The target is the tetrapyrrole biosynthesis glutamyl-tRNA reductase dimerisation domain-containing protein from Haloferacaceae.

Target sequence: MTDLSPDVHAVLTQLLDEAREHVRAGDSETAYELVETGETVTKNKVPAGELKARLLHGWAELPSLVEHDPAVATEYLQSMQRLLDEQSG

Starting nanobody, numbered sequentially along the chain: QVKLEESGGGSVQTGGSLRLTCAASGRIFSLLPVGWFRQAPGKEREFVSGINGRGGILGYADSVKGRFTISRDNAKNTVDLQMNSLKPEDTAIYYCAATALQKSTLAESDLDYWGQGTQVTVSS

The two are predicted to dock like this:
Amino acid sequence: MTDLSPDVHAVLTQLLDEAREHVRAGDSETAYELVETGETVTKNKVPAGELKARLLHGWAELPSLVEHDPAVATEYLQSMQRLLDEQSG
Amino acid sequence: QVKLEESGGGSVQTGGSLRLTCAASGRIFSLLPVGWFRQAPGKEREFVSGINGRGGILGYADSVKGRFTISRDNAKNTVDLQMNSLKPEDTAIYYCAATALQKSTLAESDLDYWGQGTQVTVSS
Repeated sequence: MTDLSPDVHAVLTQLLDEAREHVRAGDSETAYELVETGETVTKNKVPAGELKARLLHGWAELPSLVEHDPAVATEYLQSMQRLLDEQSG
Repeated sequence: QVKLEESGGGSVQTGGSLRLTCAASGRIFSLLPVGWFRQAPGKEREFVSGINGRGGILGYADSVKGRFTISRDNAKNTVDLQMNSLKPEDTAIYYCAATALQKSTLAESDLDYWGQGTQVTVSS
């Protein structure tokens, strides 16, 4: 069980929600920046372990999905939120 | 990508004023709290002032209260530090830094993005 601080959980949740909203609105440029920021926060603030590795993998996959299949990107962002909630529990 | 660049540094005499600007790139700057930090020669980097994304002031170091004012302009993607009544002990490299964390105080370890720094020199 990863011991993620409430502050880090909250900011990752906000970034995932904002990215999903911008993907739905067709604002891929802002979505890319939110994904990049999510990756930076994850690298800097998530403790080493399975959650960090899985989140980093997700952030890395998202730019291609946003570009090529926004509906899938939206679902992928939701799956990352579920991962975050399950692991930080 | 968020990138930060400081400007406005230079040399002034005791009692003078300088205005530092932290200019940011990107579309999400308004989500990021920003702090100013400074490092004098031979000393650890210290917090000077901070401001959240909505413009709420996160504090000032005791040594600068009443003399320095932090502000932000999200339309211009800038955070400024107005420094008045400067003293020789204010001599340092000043850095702006940003984080996505929403905290009431900013520790150096919280910051994710850092500028390159700008030199401020206050002569007696």

All structures and binding outcomes described here are computed predictions, and none comes from an experiment.

## Mutant 1: positions 100 and 110

Two CDR3 mutations come together, A to L at position 100 and D to L at position 110. A100 grazes target V11, T37 and V41, while D110 has a backbone hydrogen bond with target K45. The calculation disfavors the pair against the starting design, which serves as the baseline. No reliable pose emerges, and neither mutation can be blamed alone.

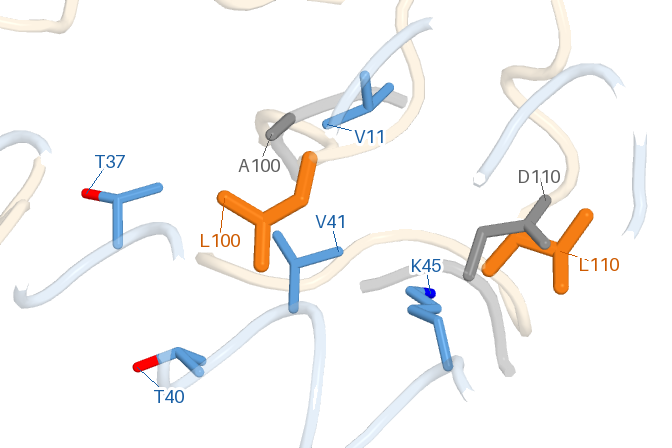
A to L at position 100 and D to L at position 110 near target V11, T37, V41 and K45, with old side chains gray, new ones orange and target residues blue. In every panel, a dashed line is a polar contact in that particular model; the text goes by what most predictions agree on, which may be fewer bonds.

## Mutant 2: positions 27 and 101

This mutant has R to D at position 27 in CDR1 and L to P at position 101 in CDR3. R27 lies against target E29, T30 and E33, with a backbone hydrogen bond to E33, and L101 rests on target D7, V8 and K45. The mutant is disfavored, and its placement is uncertain. Aspartate may be repelled by the glutamates, or proline may distort CDR3.

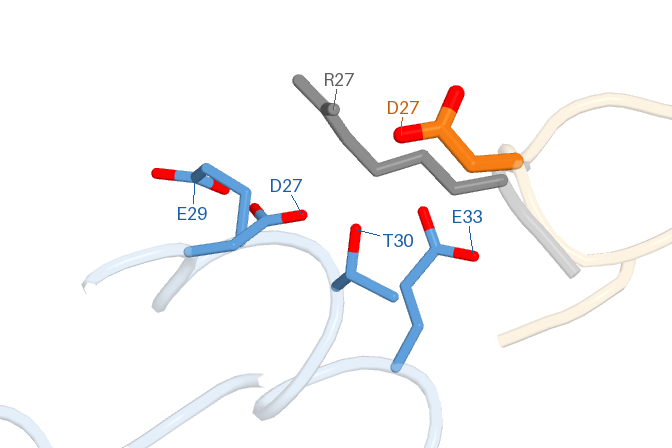
R to D at position 27, overlaid on the baseline pose beside target D27, E29, T30 and E33.

## Mutant 3: position 103

K to G at position 103 removes a CDR3 side chain that only brushes target D7. The calculation disfavors it and gives no dependable pose. Losing a positive charge near the aspartate may matter, as may the flexibility that glycine adds.

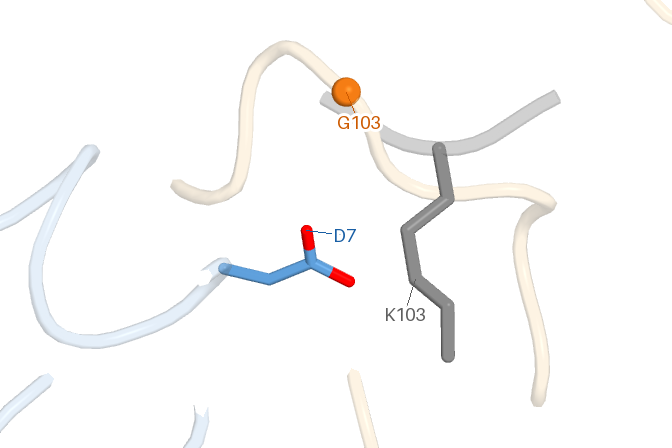
K to G at position 103, overlaid on the baseline pose beside target D7.

## Mutant 4: position 28

I to M at position 28 alters a CDR1 residue seated on target L34 and T37. This mutation is disfavored, with no trustworthy contacts to inspect. Both side chains are hydrophobic, so the compact, branched shape of isoleucine may be what suits this helical surface.

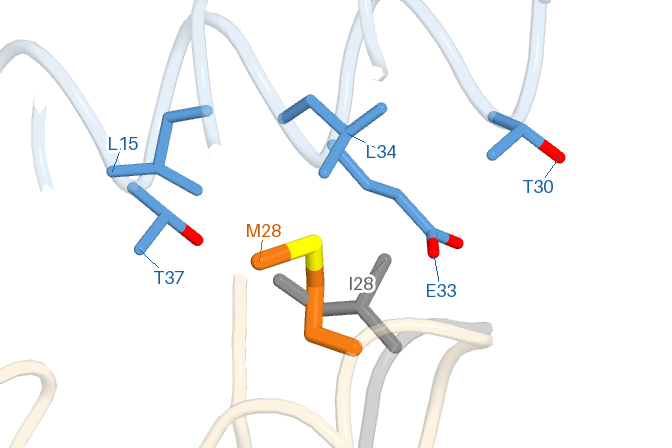
I to M at position 28, with target L15, T30, E33, L34 and T37.

## Mutant 5: positions 31 and 113

L to Q at position 31 in CDR1 accompanies Y to P at position 113 in CDR3. L31 lightly touches target Q14 and L34, and Y113 leans on target T40. The calculation disfavors the combination and cannot place it reliably. Added polarity near target L34 or proline's constraint on the backbone could each contribute.

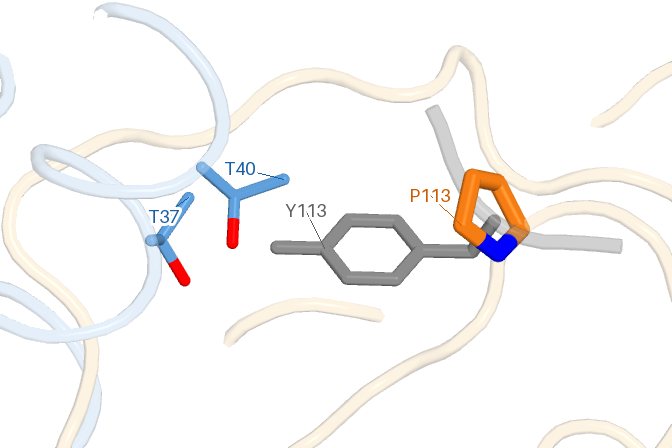
Y to P at position 113, overlaid on the baseline pose beside target T37 and T40.

## Mutant 6: position 112

The mutation is D to G at position 112 in CDR3. D112 sits against target T40, hydrogen-bonds to target N44 and forms a salt bridge with target K45. Glycine is disfavored, and the binding mode is unresolved. Without a side chain, it probably leaves this patch uncovered and loosens the loop.

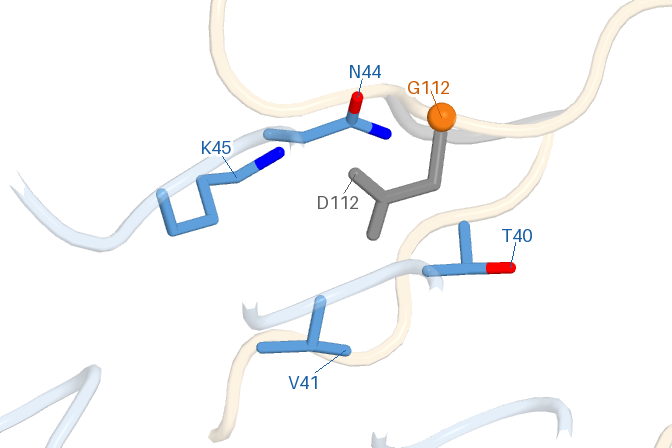
D to G at position 112, overlaid on the baseline pose beside target T40, V41, N44 and K45.

## Mutant 7: positions 28 and 113

Here I to Y at position 28 joins Y to K at position 113. I28 contacts target L34 and T37, and Y113 contacts target T40. The pair is disfavored by the calculation, without a credible pose. Tyrosine may be too bulky at 28, and lysine may be a poor substitute for the ring at 113.

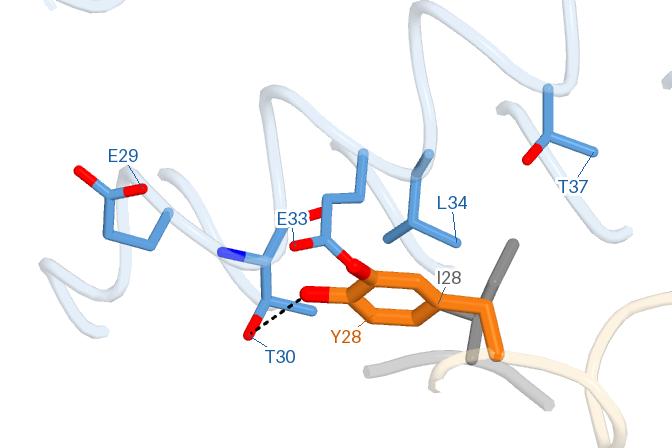
I to Y at position 28, with target E29, T30, E33, L34 and T37.

## Mutant 8: position 26

G to A at position 26 adds a methyl group to a CDR1 residue that just reaches target E33. The calculation disfavors alanine and leaves the pose uncertain. So faint a contact explains little, though the loop may need a backbone conformation that glycine adopts more easily.

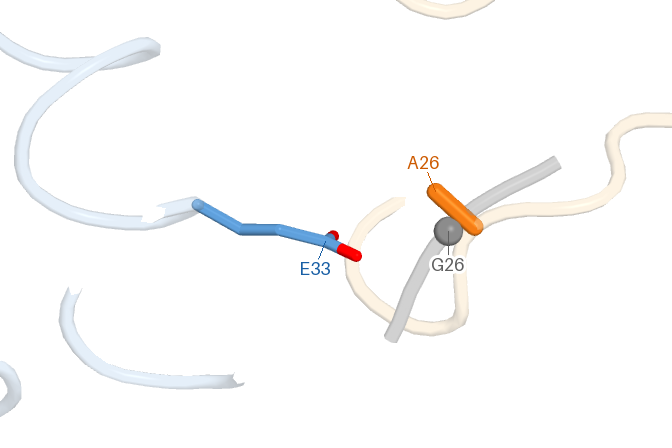
G to A at position 26, overlaid on the baseline pose beside target E33.

## Mutant 9: positions 31 and 112

L to H at position 31 is paired with D to P at position 112. L31 skims target Q14 and L34, while D112 engages target T40, N44 and K45. This mutant is disfavored and has no reliable placement. Proline removes the carboxylate and restricts the backbone, but the histidine may share responsibility.

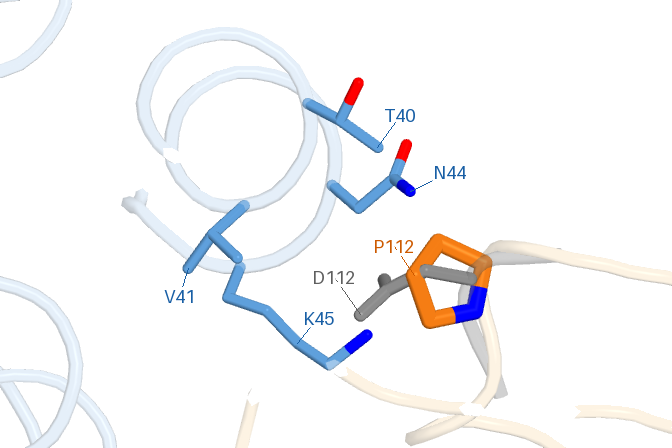
D to P at position 112, overlaid on the baseline pose beside target T40, V41, N44 and K45.

## Mutant 10: position 113

Y to N at position 113 replaces the ring resting on target T40, this time with no accompanying mutation. It is disfavored by the calculation, and no firm pose results. The tyrosine seems to matter in its own right, either by covering the target or by supporting the base of CDR3.

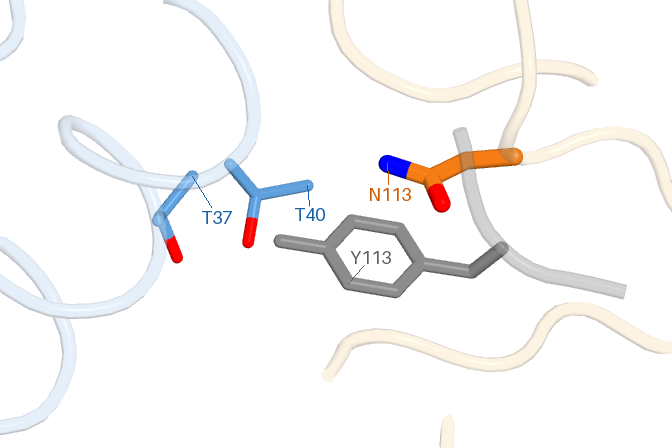
Y to N at position 113, with target T37 and T40.

## Mutant 11: position 112

D to F at position 112 puts an aromatic ring where aspartate touches target T40 and bonds with target N44 and K45. The calculation is essentially indifferent, so the baseline stays.

F112 lies across target T40, V41, N44 and K45. Binder I28 gains packing and a backbone hydrogen bond with target E33, and binder D110 trades its backbone hydrogen bond with target K45 for a salt bridge. Binder Q1 loses its backbone hydrogen bond to target E36, and binder Y113 comes off target T40. The gains and losses appear to cancel. Unlike glycine or proline, a large ring may cover enough surface to make up for the aspartate's polar bonds.

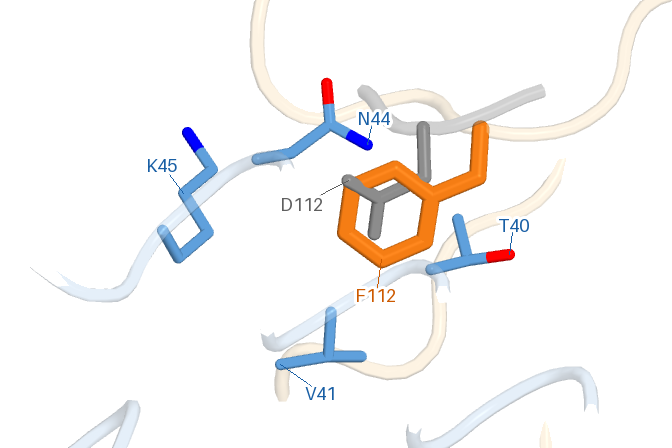
D to F at position 112, with target T40, V41, N44 and K45.

## Mutant 12: position 110

D to F at position 110 changes the residue that has a backbone hydrogen bond with target K45. The calculation disfavors it and finds no convincing pose. A backbone bond could in principle survive substitution, so aspartate may also help through loop shape or its charge near the lysine. That would fit the leucine in mutant 1 as well.

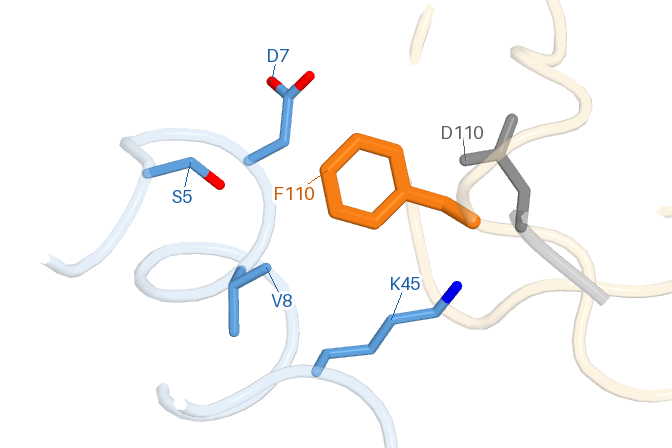
D to F at position 110, with target S5, D7, V8 and K45.

## Mutant 13: positions 107 and 111

A to P at position 107 and L to I at position 111 alter CDR3 residues that have no stable contact with the target. The pair is favored by the calculation, and both mutations enter the baseline. Neither new residue makes a lasting contact either, so the interface does not explain the gain. Proline and branched isoleucine may steady the loop in a useful shape, but their effects cannot be separated.

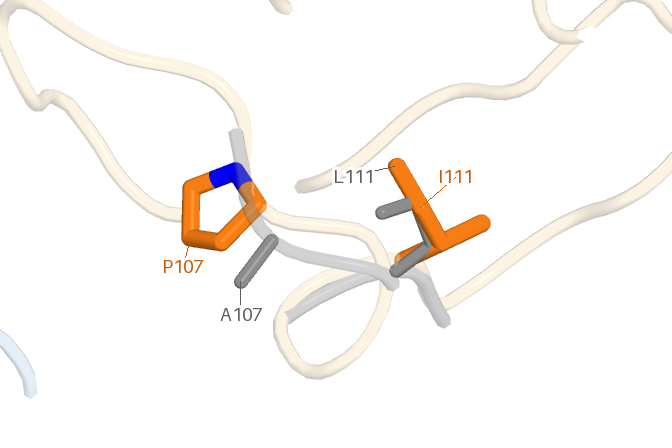
A to P at position 107 and L to I at position 111, with no target residue near enough to draw.

## Mutant 14: positions 54 and 103

R to N at position 54 in CDR2 comes with K to G at position 103. R54 has no consistent target contact, while K103 rests against target D7 in the new baseline. The mutant is strongly disfavored and cannot be placed with confidence. Mutant 3 makes the glycine a likely contributor, although the effect at 54 is unknown.

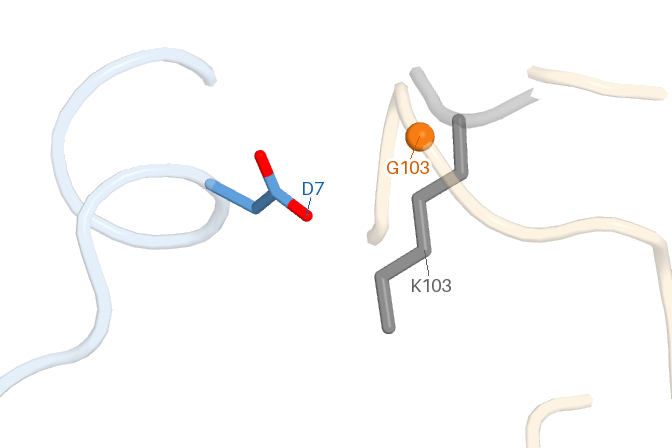
K to G at position 103, with target D7.

## Mutant 15: positions 26 and 28

CDR1 receives G to N at position 26 and I to Y at position 28. G26 grazes target E33, and I28 now lies on target E33, L34 and T37. The calculation disfavors this pair by a wide margin and yields no dependable pose. As in earlier mutants, the loop may need glycine's freedom at 26, isoleucine's shape at 28, or both.

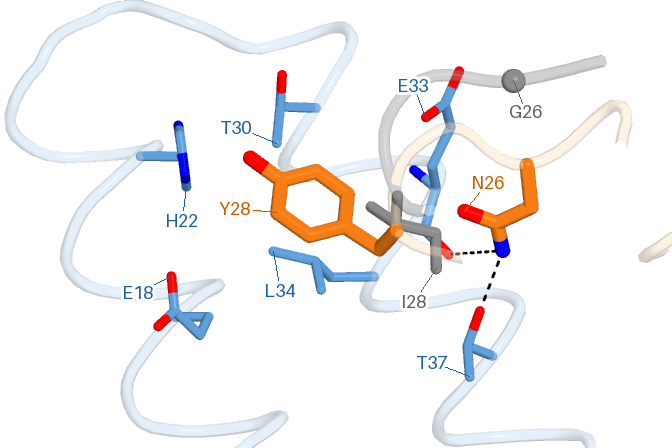
G to N at position 26 and I to Y at position 28, with target residues including T30, E33, L34 and T37.

## Mutant 16: positions 100 and 103

The mutations are A to I at position 100 and K to R at position 103. A100 is in marginal contact with target V11, T37 and V41, and K103 sits on target D7. Together they are disfavored. Yet I100 packs against target V11 and V41, and R103 forms a salt bridge with target D7, so the contacts do not account for the result. A larger residue at 100 may strain the fit, here and in mutant 1, but neither mutant isolates it.

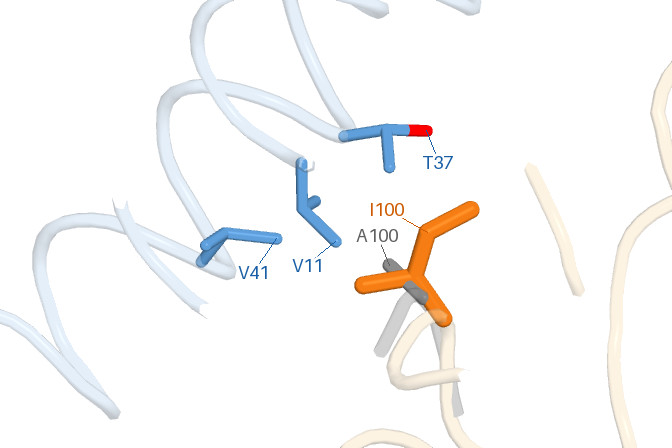
A to I at position 100, with target V11, T37 and V41.

## Mutant 17: positions 27 and 31

R to H at position 27 is combined with L to N at position 31. R27 spans target E29, T30 and E33, while L31 brushes target Q14 and L34. The calculation disfavors the mutant, and its pose is unclear. Histidine is shorter than arginine and mostly neutral, so it may suit the acidic patch less well. Losing the leucine could also contribute.

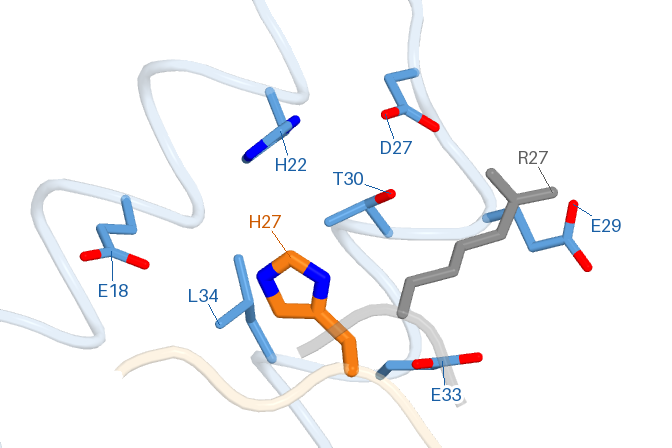
R to H at position 27, with target residues including D27, E29, T30 and E33.

## Mutant 18: position 32

L to F at position 32 enlarges a CDR1 residue with no persistent target contact. The calculation strongly favors it, and the mutant becomes the baseline. F32 settles against target T37, while binder I28 gives up T37 and keeps target E33 and L34. The ring probably reaches a part of the helix that leucine cannot, and may cover the threonine better than I28 does.

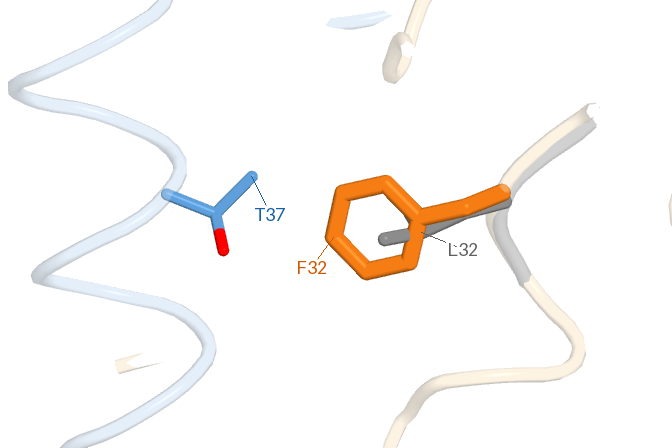
L to F at position 32, with target T37.

## Mutant 19: positions 54 and 103

R to N at position 54 and K to G at position 103 are now made on the baseline carrying F32. R54 still lacks a stable target contact, and K103 still meets target D7. The pair is heavily disfavored, with no reliable pose, and the baseline is kept. The gain in CDR1 apparently cannot compensate for what these mutations remove.

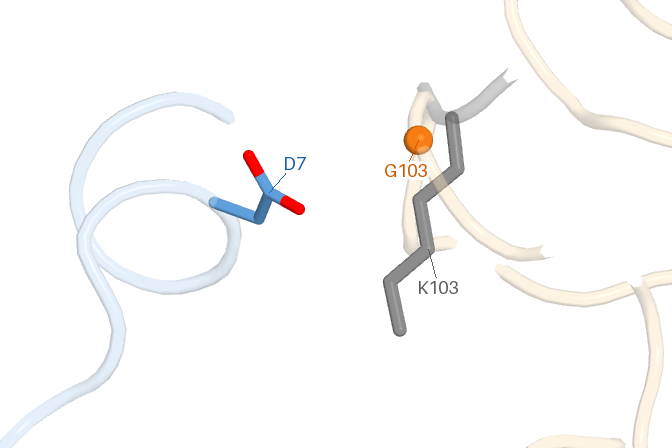
K to G at position 103, beside target D7.

## The resulting design and the target's preferences

The best design is mutant 18, which carries L to F at position 32, A to P at position 107 and L to I at position 111. The calculation strongly favors it over the start, and its predicted interface is of moderate confidence.

Final sequence: QVKLEESGGGSVQTGGSLRLTCAASGRIFSLFPVGWFRQAPGKEREFVSGINGRGGILGYADSVKGRFTISRDNAKNTVDLQMNSLKPEDTAIYYCAATALQKSTLPESDIDYWGQGTQVTVSS

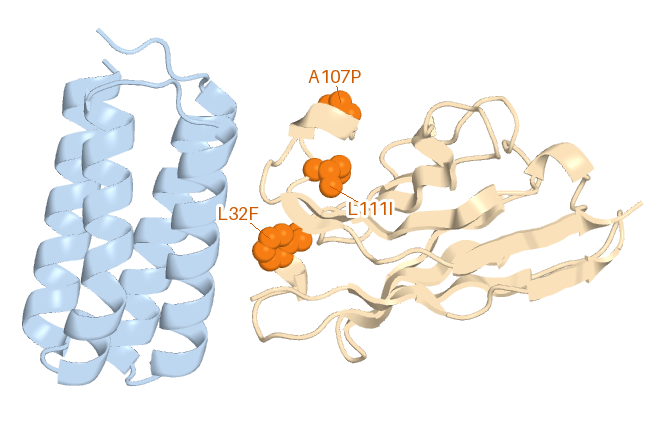
The whole final complex, with the target pale blue, the binder pale orange and the side chains that differ from the start as orange spheres.

The predictions favor a binder that covers this mostly helical site with CDR1 and CDR3, while framework Q1 meets target E36. In CDR1 they favor arginine at 27 along target E29, T30 and E33, branched isoleucine at 28 on target E33 and L34, and glycine at 26. Phenylalanine at 32, against target T37, is the only gain traceable to a single mutation.

In CDR3 the favored arrangement has L101 on target D7, V8, V11 and K45, K103 at target D7, D110 at target K45 and Y113 on target T40. Position 112 appears to need a side chain that engages target T40, N44 and K45, and aspartate and phenylalanine serve about equally. P107 and I111 are favored as a pair despite making no steady contact with the target.

The predictions argue against alanine at binder position 26, methionine at 28, glycine at 103 or 112, phenylalanine at 110 and asparagine at 113. The evidence is weaker against replacing R27, polar residues at 31, larger residues at 100 and proline at 101, 112 or 113, because these are disfavored only in combination with other mutations.